The site on this CBS domain-containing protein from Actinomycetota posed a problem of competing with water. It consisted mostly of loops, where aspartates, threonines and backbone groups lay among modest nonpolar side chains. A binder covering such a surface must replace the hydrogen bonds that water supplied and accommodate the negative charge.

Target sequence: MRIREILQTKGSAVITITPDASVRDLVVLLKEHNLGAVVVSTDGAALDGIVSERDIVRALAVDAAVLSASVSDVMTAGVRTCQLNDSVESLMSTMTDHRIRHLPVVDDDGNLSGIISIGDVVKSTITQLEFERDQLQGYVSG

Starting nanobody (VHH) sequence: DVQLQASGGGSVQAGGSLRLSCVASQNLSSKWSVGWYRQVPGSQRERVALILSGKTKYAGSVEGRFTISRDNAKNSIYLQMNNLKPEDSAVYYCRAHYALSYWGQGTQVTVSS

Here is the predicted structure of the unmutated complex.
């Protein structure tokens, strides 16, 4: 199973935020779309960074004025990515070994295609295993 | 939801000038990324110029010849294209981005030798 298949199930809209947006706008965006993290992108195709709810909580613990700061001030730049053709199994290993909760997905040209969470990967794997189990049970019963 | 209406395309001789306009259906803050892209049939859409928070970026092939600007009072984004070359012929699309991207319908620019 490939990453592109998880993204197809999840939906096609790629939600990002510009690096010059406020952290307050980011918080609203995360809530509005029920997201744990968002990719930071100047134009919706370039990958400038990633920012998570966890990052925001930690920044707020230091200084509440961070709500007025720019997203670029709190984001993680230089992030690890995955590609649409990567296997789900290899991605699961990478995410667990490096303790990555969210990973941007890029196409062959390096353009942003989506974001994937460890929860997405786990859900997809469980769904696939349940399908394979049901196919085997149908074969044995028939 | 943001609607963008592009205009100002046309035919011009090499060395000539055109000014493209794009009108947004609502006021966009400077924290929106706005820009112009172009596409020739059979090729991918190419970024030509971009403004974010007053900072501009240009494709190397148009730097020094094209100028992007915006007029907040008119909800408008402009591309001034000077010293046009035949290789600038394309459909030009305006784009606005904050969380999602919104595209104009395109306007054709044709530069003859």
């Amino acid at each position: 199973m490939r990453i592109r298949e998880i993204l197809q199930t999840k939906g096609s809209a790629v939600i990002t935020i510009t690096p010059d947006a406020s952290v307050r706008d980011l918080v609203v965006l995360l809530k509005e779309h029920n997201l744990g993290a968002v990719v930071v992108s100047t134009d919706g195709a370039a990958l400038d960074g990633i920012v998570s709810e966890r990052d925001i909580v930690r920044a707020l613990a230091v200084d509440a004025a961070v709500l007025s700061a720019s997203v670029s001030d709190v984001m993680t730049a230089g992030v690890r990515t995955c590609q649409l053709n990567d296997s789900v199994e290899s991605l699961m290993s990478t995410m667990t070994d490096h303790r990555i909760r969210h990973l941007p997905v890029v196409d062959d040209d390096g353009n942003l295609s989506g974001i994937i969470s460890i929860g997405d990967v786990v859900k997809s794997t469980i769904t696939q295993l349940e399908f394979e189990r049901d196919q085997l049970q149908g074969y044995v019963s028939g | 939801d943001v609607q963008l209406q592009a205009s100002g395309g046309g035919s011009v001789q090499a060395g000539g000038s055109l000014r493209l306009s794009c009108v947004a259906s609502q006021n966009l803050s400077s924290k929106w990324s706005v820009g112009w892209y172009r596409q020739v049939p059979g090729s991918q859409r190419e970024r030509v110029a971009l403004i974010l928070s007053g900072k501009t970026k240009y494709a190397g092939s148009v730097e020094g010849r094209f100028t992007i600007s915006r007029d907040n009072a008119k909800n408008s984004i402009y591309l001034q294209m000077n010293n046009l070359k035949p290789e600038d012929s394309a459909v030009y699309y305006c784009r606005a981005h904050y969380a999602l991207s919104y595209w104009g319908q395109g306007t054709q620019v044709t530069v003859s030798s």

All structures and binding effects described here were computed, not measured. Residues are numbered sequentially along each chain, without an antibody numbering scheme.

In the starting design, the binder's CDR3 ran alongside a target loop, with binder Y98 and A99 forming backbone-to-backbone hydrogen bonds to target T18 and T16, respectively. CDR1 and CDR2 reached target T18, P19, D20 and T42. From the binder's framework, Y37 hydrogen-bonded to target D43, and R47 formed a salt bridge with it.

## Variant 1: L52→I + Y98→L

In summary, L52→I + Y98→L was a predicted setback. In the starting design, binder L52 in CDR2 rested against target P19 and T42. Binder Y98 in CDR3, besides its backbone bond, lay against target A21 and D25 and hydrogen-bonded to D25. The variant could not be placed reliably on the target, so its contacts were unknown, and this comparison could not divide the loss between the substitutions. The starting design remained the running best.

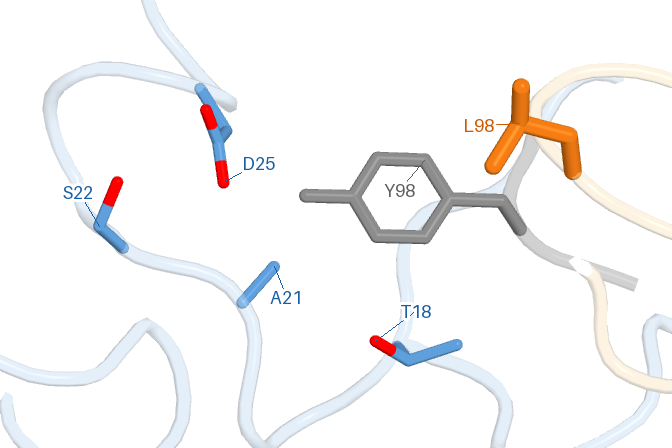
Binder Y98→L beside target T18, A21, S22 and D25, with the old side chain gray, the new one orange and target residues blue. These views use one predicted model apiece and draw its polar contacts as dashes; the description keeps to bonds found in a majority of the models.

## Variant 2: K31→Y

According to the model, K31→Y likely diminished binding. Binder K31 in CDR1 had hydrogen-bonded through its backbone to target T18 and leaned on target D20. No dependable pose emerged for the tyrosine variant. A flexible, positive side chain may have suited these acidic surroundings better than a bulky neutral ring.

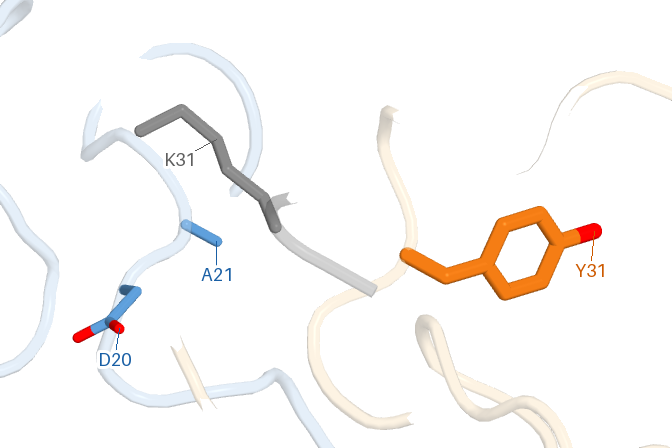
Binder K31→Y, with the variant laid onto the earlier design's pose, near target D20 and A21.

## Variant 3: L52→Y

For L52→Y, the prediction was little change from the running best. Tyrosine kept the leucine's contacts with target P19 and T42, extended to T18 and D20, and hydrogen-bonded to both the backbone and side chain of D20. The wider footprint brought no clear benefit, perhaps because stripping water from these polar groups offset the new bonds. The substitution was not carried forward from this variant.

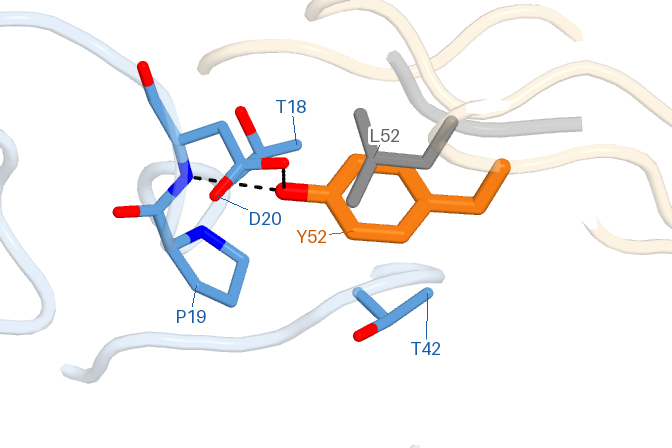
Binder L52→Y with target T18, P19, D20 and T42.

## Variant 4: Y98→L

Modelling placed Y98→L below the running best. Tested alone, it was enough to leave the binding geometry uncertain. Leucine could in principle keep the backbone bond to target T18, but it had neither the ring that lay against target A21 and D25 nor the hydroxyl. This variant could not tell which loss mattered.

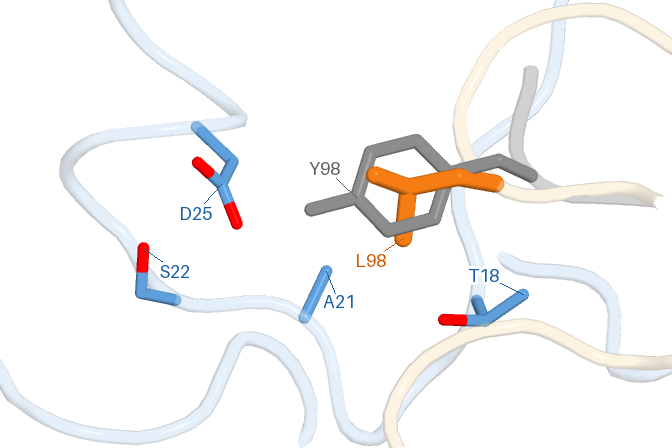
Binder Y98→L near target T18, A21, S22 and D25.

## Variant 5: L100→F

With L100→F, predicted binding was essentially unaffected. Binder L100 in CDR3 made a nonpolar contact with target I15, which phenylalanine preserved while also reaching target H33. There appeared to be room for the ring but little reward for it, and leucine stayed.

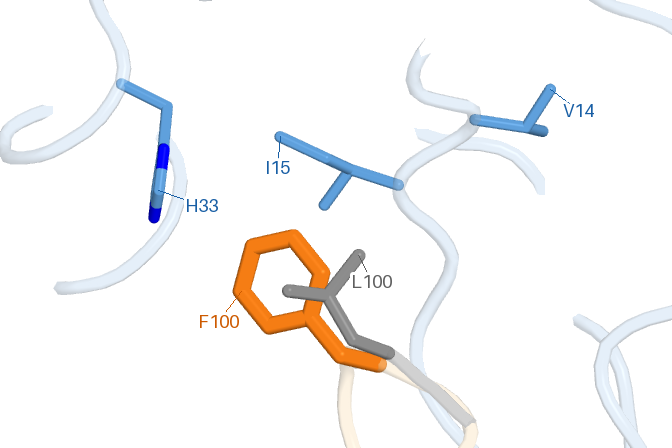
Binder L100→F with target V14, I15 and H33.

## Variant 6: L50→K

The computed verdict on L50→K was a setback. Binder L50 in CDR2 only grazed target T42, and the lysine variant gave no trustworthy pose. So slight a contact did not explain the result, though a charge at this position may have disturbed the binder's own packing.

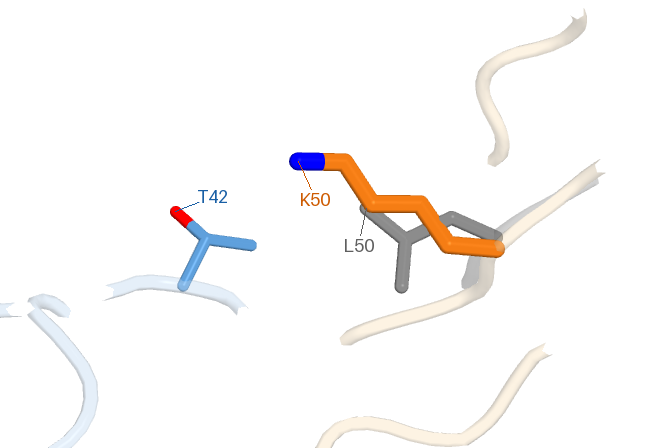
Binder L50→K beside target T42.

## Variant 7: S53→Y + H97→N

The model suggested that S53→Y + H97→N likely weakened binding. Binder S53 in CDR2 had hydrogen-bonded to target D20, while binder H97 in CDR3 had hydrogen-bonded to target T16 and rested on D43 and G44. The new complex was too uncertain to read. Tyrosine might have crowded a space suited to serine, but the pair alone did not show which substitution was responsible.

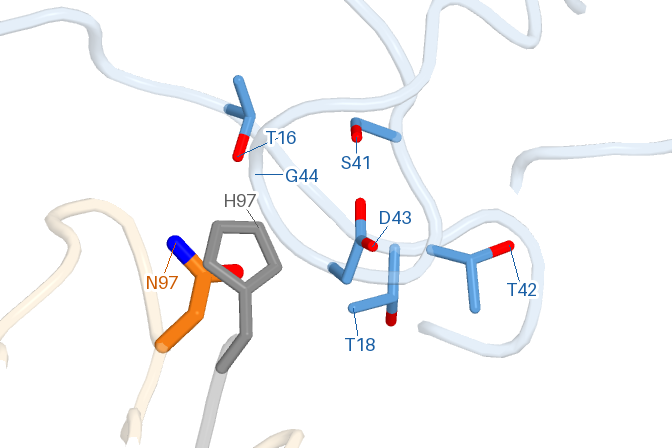
Binder H97→N among target T16, T18, S41, T42, D43 and G44.

## Variant 8: Y98→H + L100→W

Y98→H + L100→W registered as a predicted regression from the running best. The substitutions flanked binder A99 in CDR3, replacing the tyrosine against target A21 and D25 and the leucine against target I15. No reliable arrangement was found. A smaller, more polar ring at 98, excess bulk at 100, or both could have unsettled this stretch.

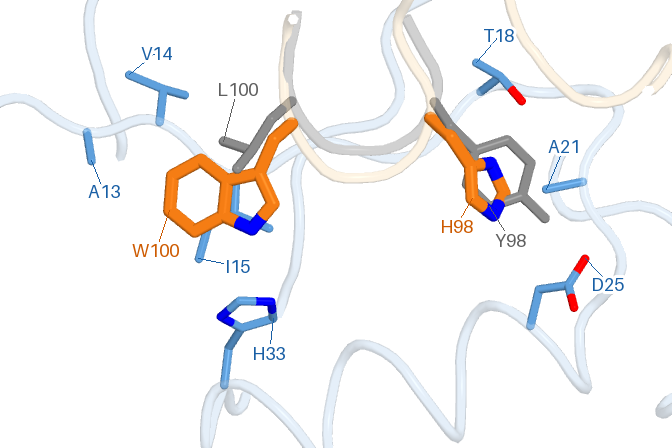
Binder Y98→H + L100→W with target A13, V14, I15, T18, A21, D25 and H33.

## Variant 9: S33→N + L100→Y

The calculation ranked S33→N + L100→Y below the running best. Binder S33 in CDR1 had hydrogen-bonded to the backbone of target T42, and binder L100 had touched target I15. The new contacts could not be established. The earlier tolerance of phenylalanine at 100 cast some suspicion on the longer side chain at 33, although tyrosine's hydroxyl could also have carried a cost.

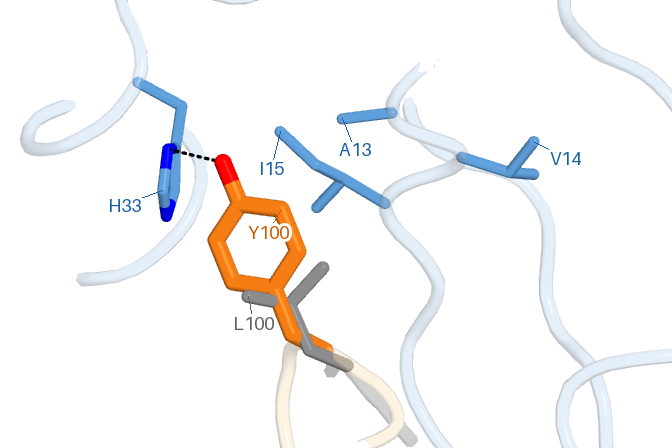
Binder L100→Y near target A13, V14, I15 and H33.

## Variant 10: S33→Y

As for S33→Y, modelled binding suffered. Serine's short side chain had reached the backbone of target T42, implying a close approach between the chains. Tyrosine holds its hydroxyl much farther out and probably did not fit that spacing, though there was no credible pose to confirm it.

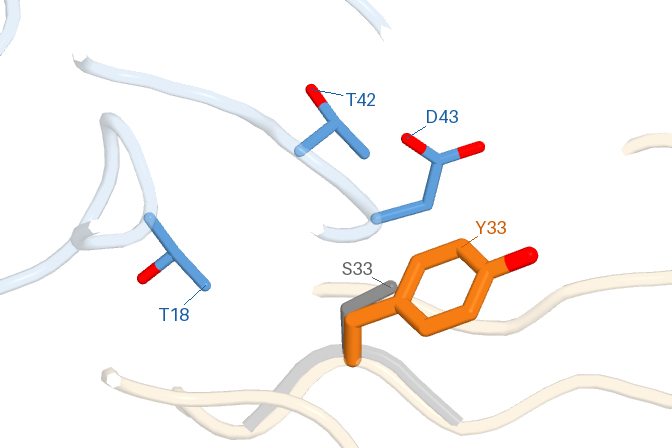
Binder S33→Y with target T18, T42 and D43.

## Variant 11: H97→N

H97→N amounted to a neutral change in the prediction. Asparagine stayed against target D43 but lost the histidine's hydrogen bond to T16 and its contact with G44. Elsewhere, binder K31 and Y98 lost their backbone bonds to target T18, and K31 left target D20 for a salt bridge with D25. Binder Q44 met target D109, and binder L52 met target T18.

These gains and losses may have cancelled, and histidine was retained. The result also pointed to S53→Y as the likelier liability in variant 7.

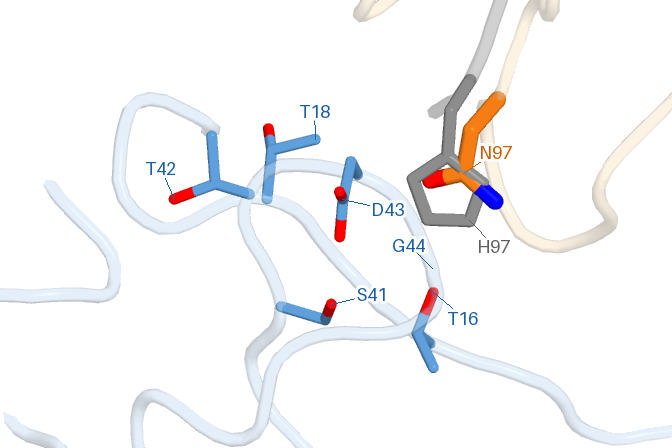
Binder H97→N alongside target T16, T18 and S41 through G44.

## Variant 12: K31→H + Y98→V

By the model's account, K31→H + Y98→V likely reduced binding. Both original residues had made backbone bonds to target T18, with the lysine against target D20 and the tyrosine against A21 and D25. Their replacements could not be located with confidence. Histidine is mostly uncharged and valine is too short to cover what a ring covers, so either could have contributed.

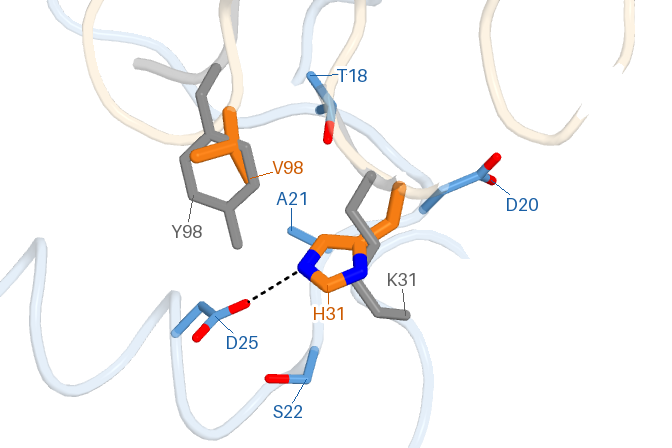
Binder K31→H + Y98→V with target T18, D20, A21, S22 and D25.

## Variant 13: R95→K

R95→K came out as a predicted improvement on the running best. Binder R95 in CDR3 had hydrogen-bonded to the backbone of target D43 and pressed against that residue. Lysine kept the bond and the positive charge but gave up the packing. The contacts did not explain the gain, although a slimmer side chain may have been easier to accommodate. This variant became the running best.

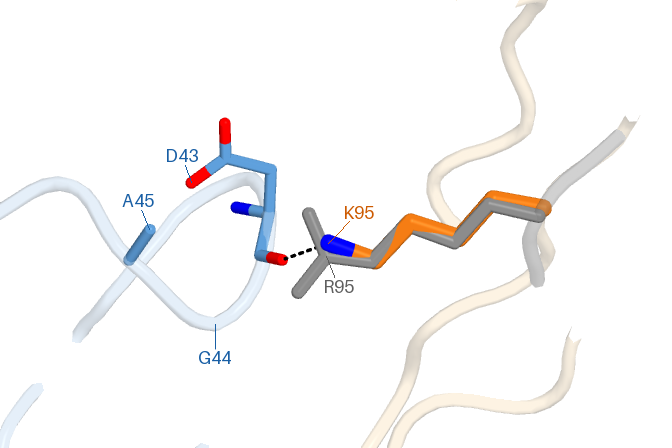
Binder R95→K beside target D43, G44 and A45.

## Variant 14: Y98→H

Modelling put Y98→H below the running best, which now carried K95. Histidine only brushed target T16, I17 and T18, losing the backbone bond to T18 and the tyrosine's interactions with A21 and D25. Binder K31 gained a salt bridge to target D25 but let go of T18 and D20, and binder L52 lost target P19. The smaller polar ring apparently failed to seat this part of CDR3, with effects that spread to neighbouring loops.

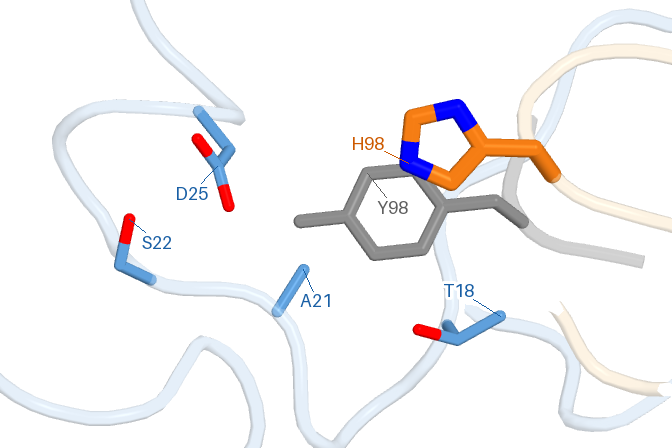
Binder Y98→H near target T18, A21, S22 and D25.

## Variant 15: Y98→F

With Y98→F, predicted binding improved. Phenylalanine kept the backbone bond to target T18 and the packing against A21 and D25. The tyrosine's hydrogen bond to D25 disappeared, and binder K31 formed a salt bridge with that aspartate.

Set beside leucine and histidine, this suggested that the six-membered aromatic ring was the useful part of tyrosine. Removing the hydroxyl may have opened target D25 to a charged partner. The same bridge had appeared without a net gain in variants 11 and 14, but there the backbone bonds to target T18 were lost. F98 joined K95 in the running best.

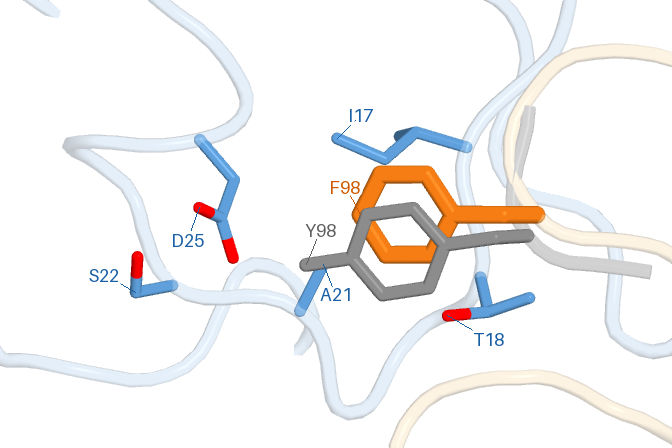
Binder Y98→F with target I17, T18, A21, S22 and D25.

## Variant 16: S101→L

In sum, S101→L was a large predicted setback. Serine and leucine at this CDR3 position both made only glancing contact with target D43 and G44. Binder H97 gained a contact with target S41 but lost a hydrogen bond to the G44 backbone that it had made in the running best. The bulkier residue may have shifted the loop, though these small changes did not account for the size of the drop. Serine was kept.

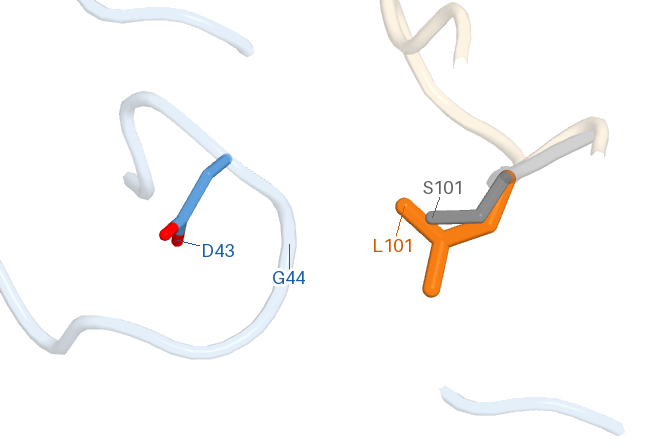
Binder S101→L beside target D43 and G44.

## Variant 17: L52→Y + A99→S

From what the model showed, L52→Y + A99→S likely enhanced binding. In the running best, binder L52 touched target P19 and D20. Tyrosine added T18 and T42 and a hydrogen bond to the D20 backbone. In CDR3, binder S99 kept alanine's backbone bond to target T16 and its contact with L29, while binder S33 gained packing against target T42.

Most of the visible change was at position 52, yet L52→Y had been neutral in the starting design and A99→S was never tested alone. The gain could therefore have come from either substitution, from both, or from their combination with K95 and F98. Both were carried forward.

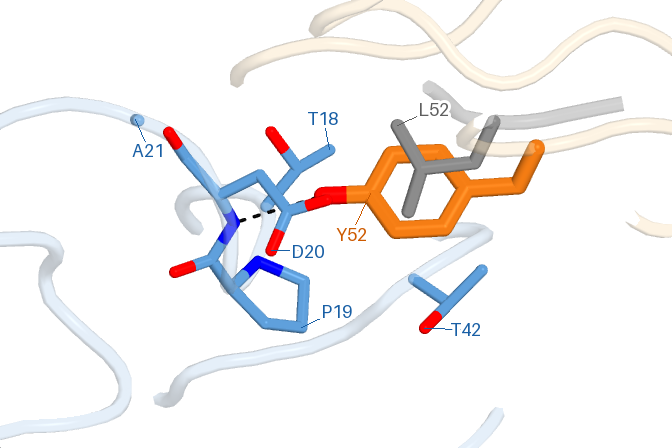
Binder L52→Y among target T18, P19, D20, A21 and T42.

## What the predictions favored

The best design overall carried L52→Y + R95→K + Y98→F + A99→S. It was predicted to bind far better than the start, and its interface was modelled with confidence.

Final sequence: DVQLQASGGGSVQAGGSLRLSCVASQNLSSKWSVGWYRQVPGSQRERVALIYSGKTKYAGSVEGRFTISRDNAKNSIYLQMNNLKPEDSAVYYCKAHFSLSYWGQGTQVTVSS

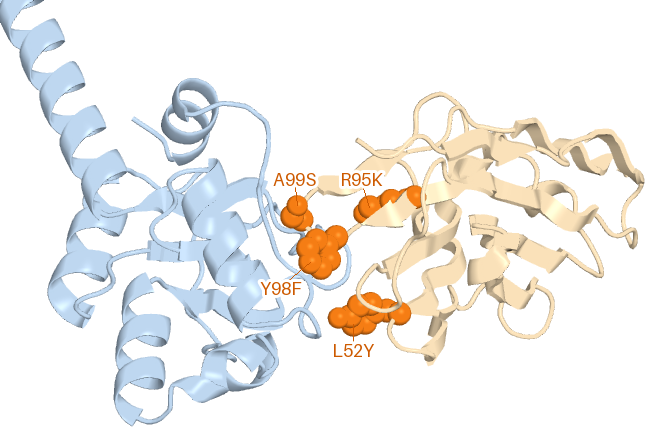
The whole final complex, with the target pale blue, the binder pale orange and side chains that differ from the start as orange spheres.

The predictions favored a CDR3 whose backbone at positions 98 and 99 paired with target T18 and T16. Phenylalanine was the best residue tried at 98, where it lay against target I17, A21 and D25. Position 99 was small, either alanine or serine, and leucine or phenylalanine at 100 covered target I15. Nearby, the favored binder had lysine at 31 to pair with target D25, serine at 53 to hydrogen-bond to target D20 and, alongside the other final substitutions, tyrosine at 52 spanning target T18 to D20 and T42.

Around target T42 to G44, the predictions favored polar partners. Binder S33 bonded to the T42 backbone, while binder R47 and K95 met the charge and the backbone of D43, respectively. Binder H97 linked target T16 and G44, although asparagine was tolerated there.

The predictions argued against leucine or histidine at binder position 98, tyrosine at 31 or 33, and probably tyrosine at 53. They also disfavored lysine at 50 and, most strongly, leucine at 101, so positions that hardly met the target were not necessarily free to change. Extra contacts alone did not ensure better predicted binding, and every gain came with the backbone pairing intact.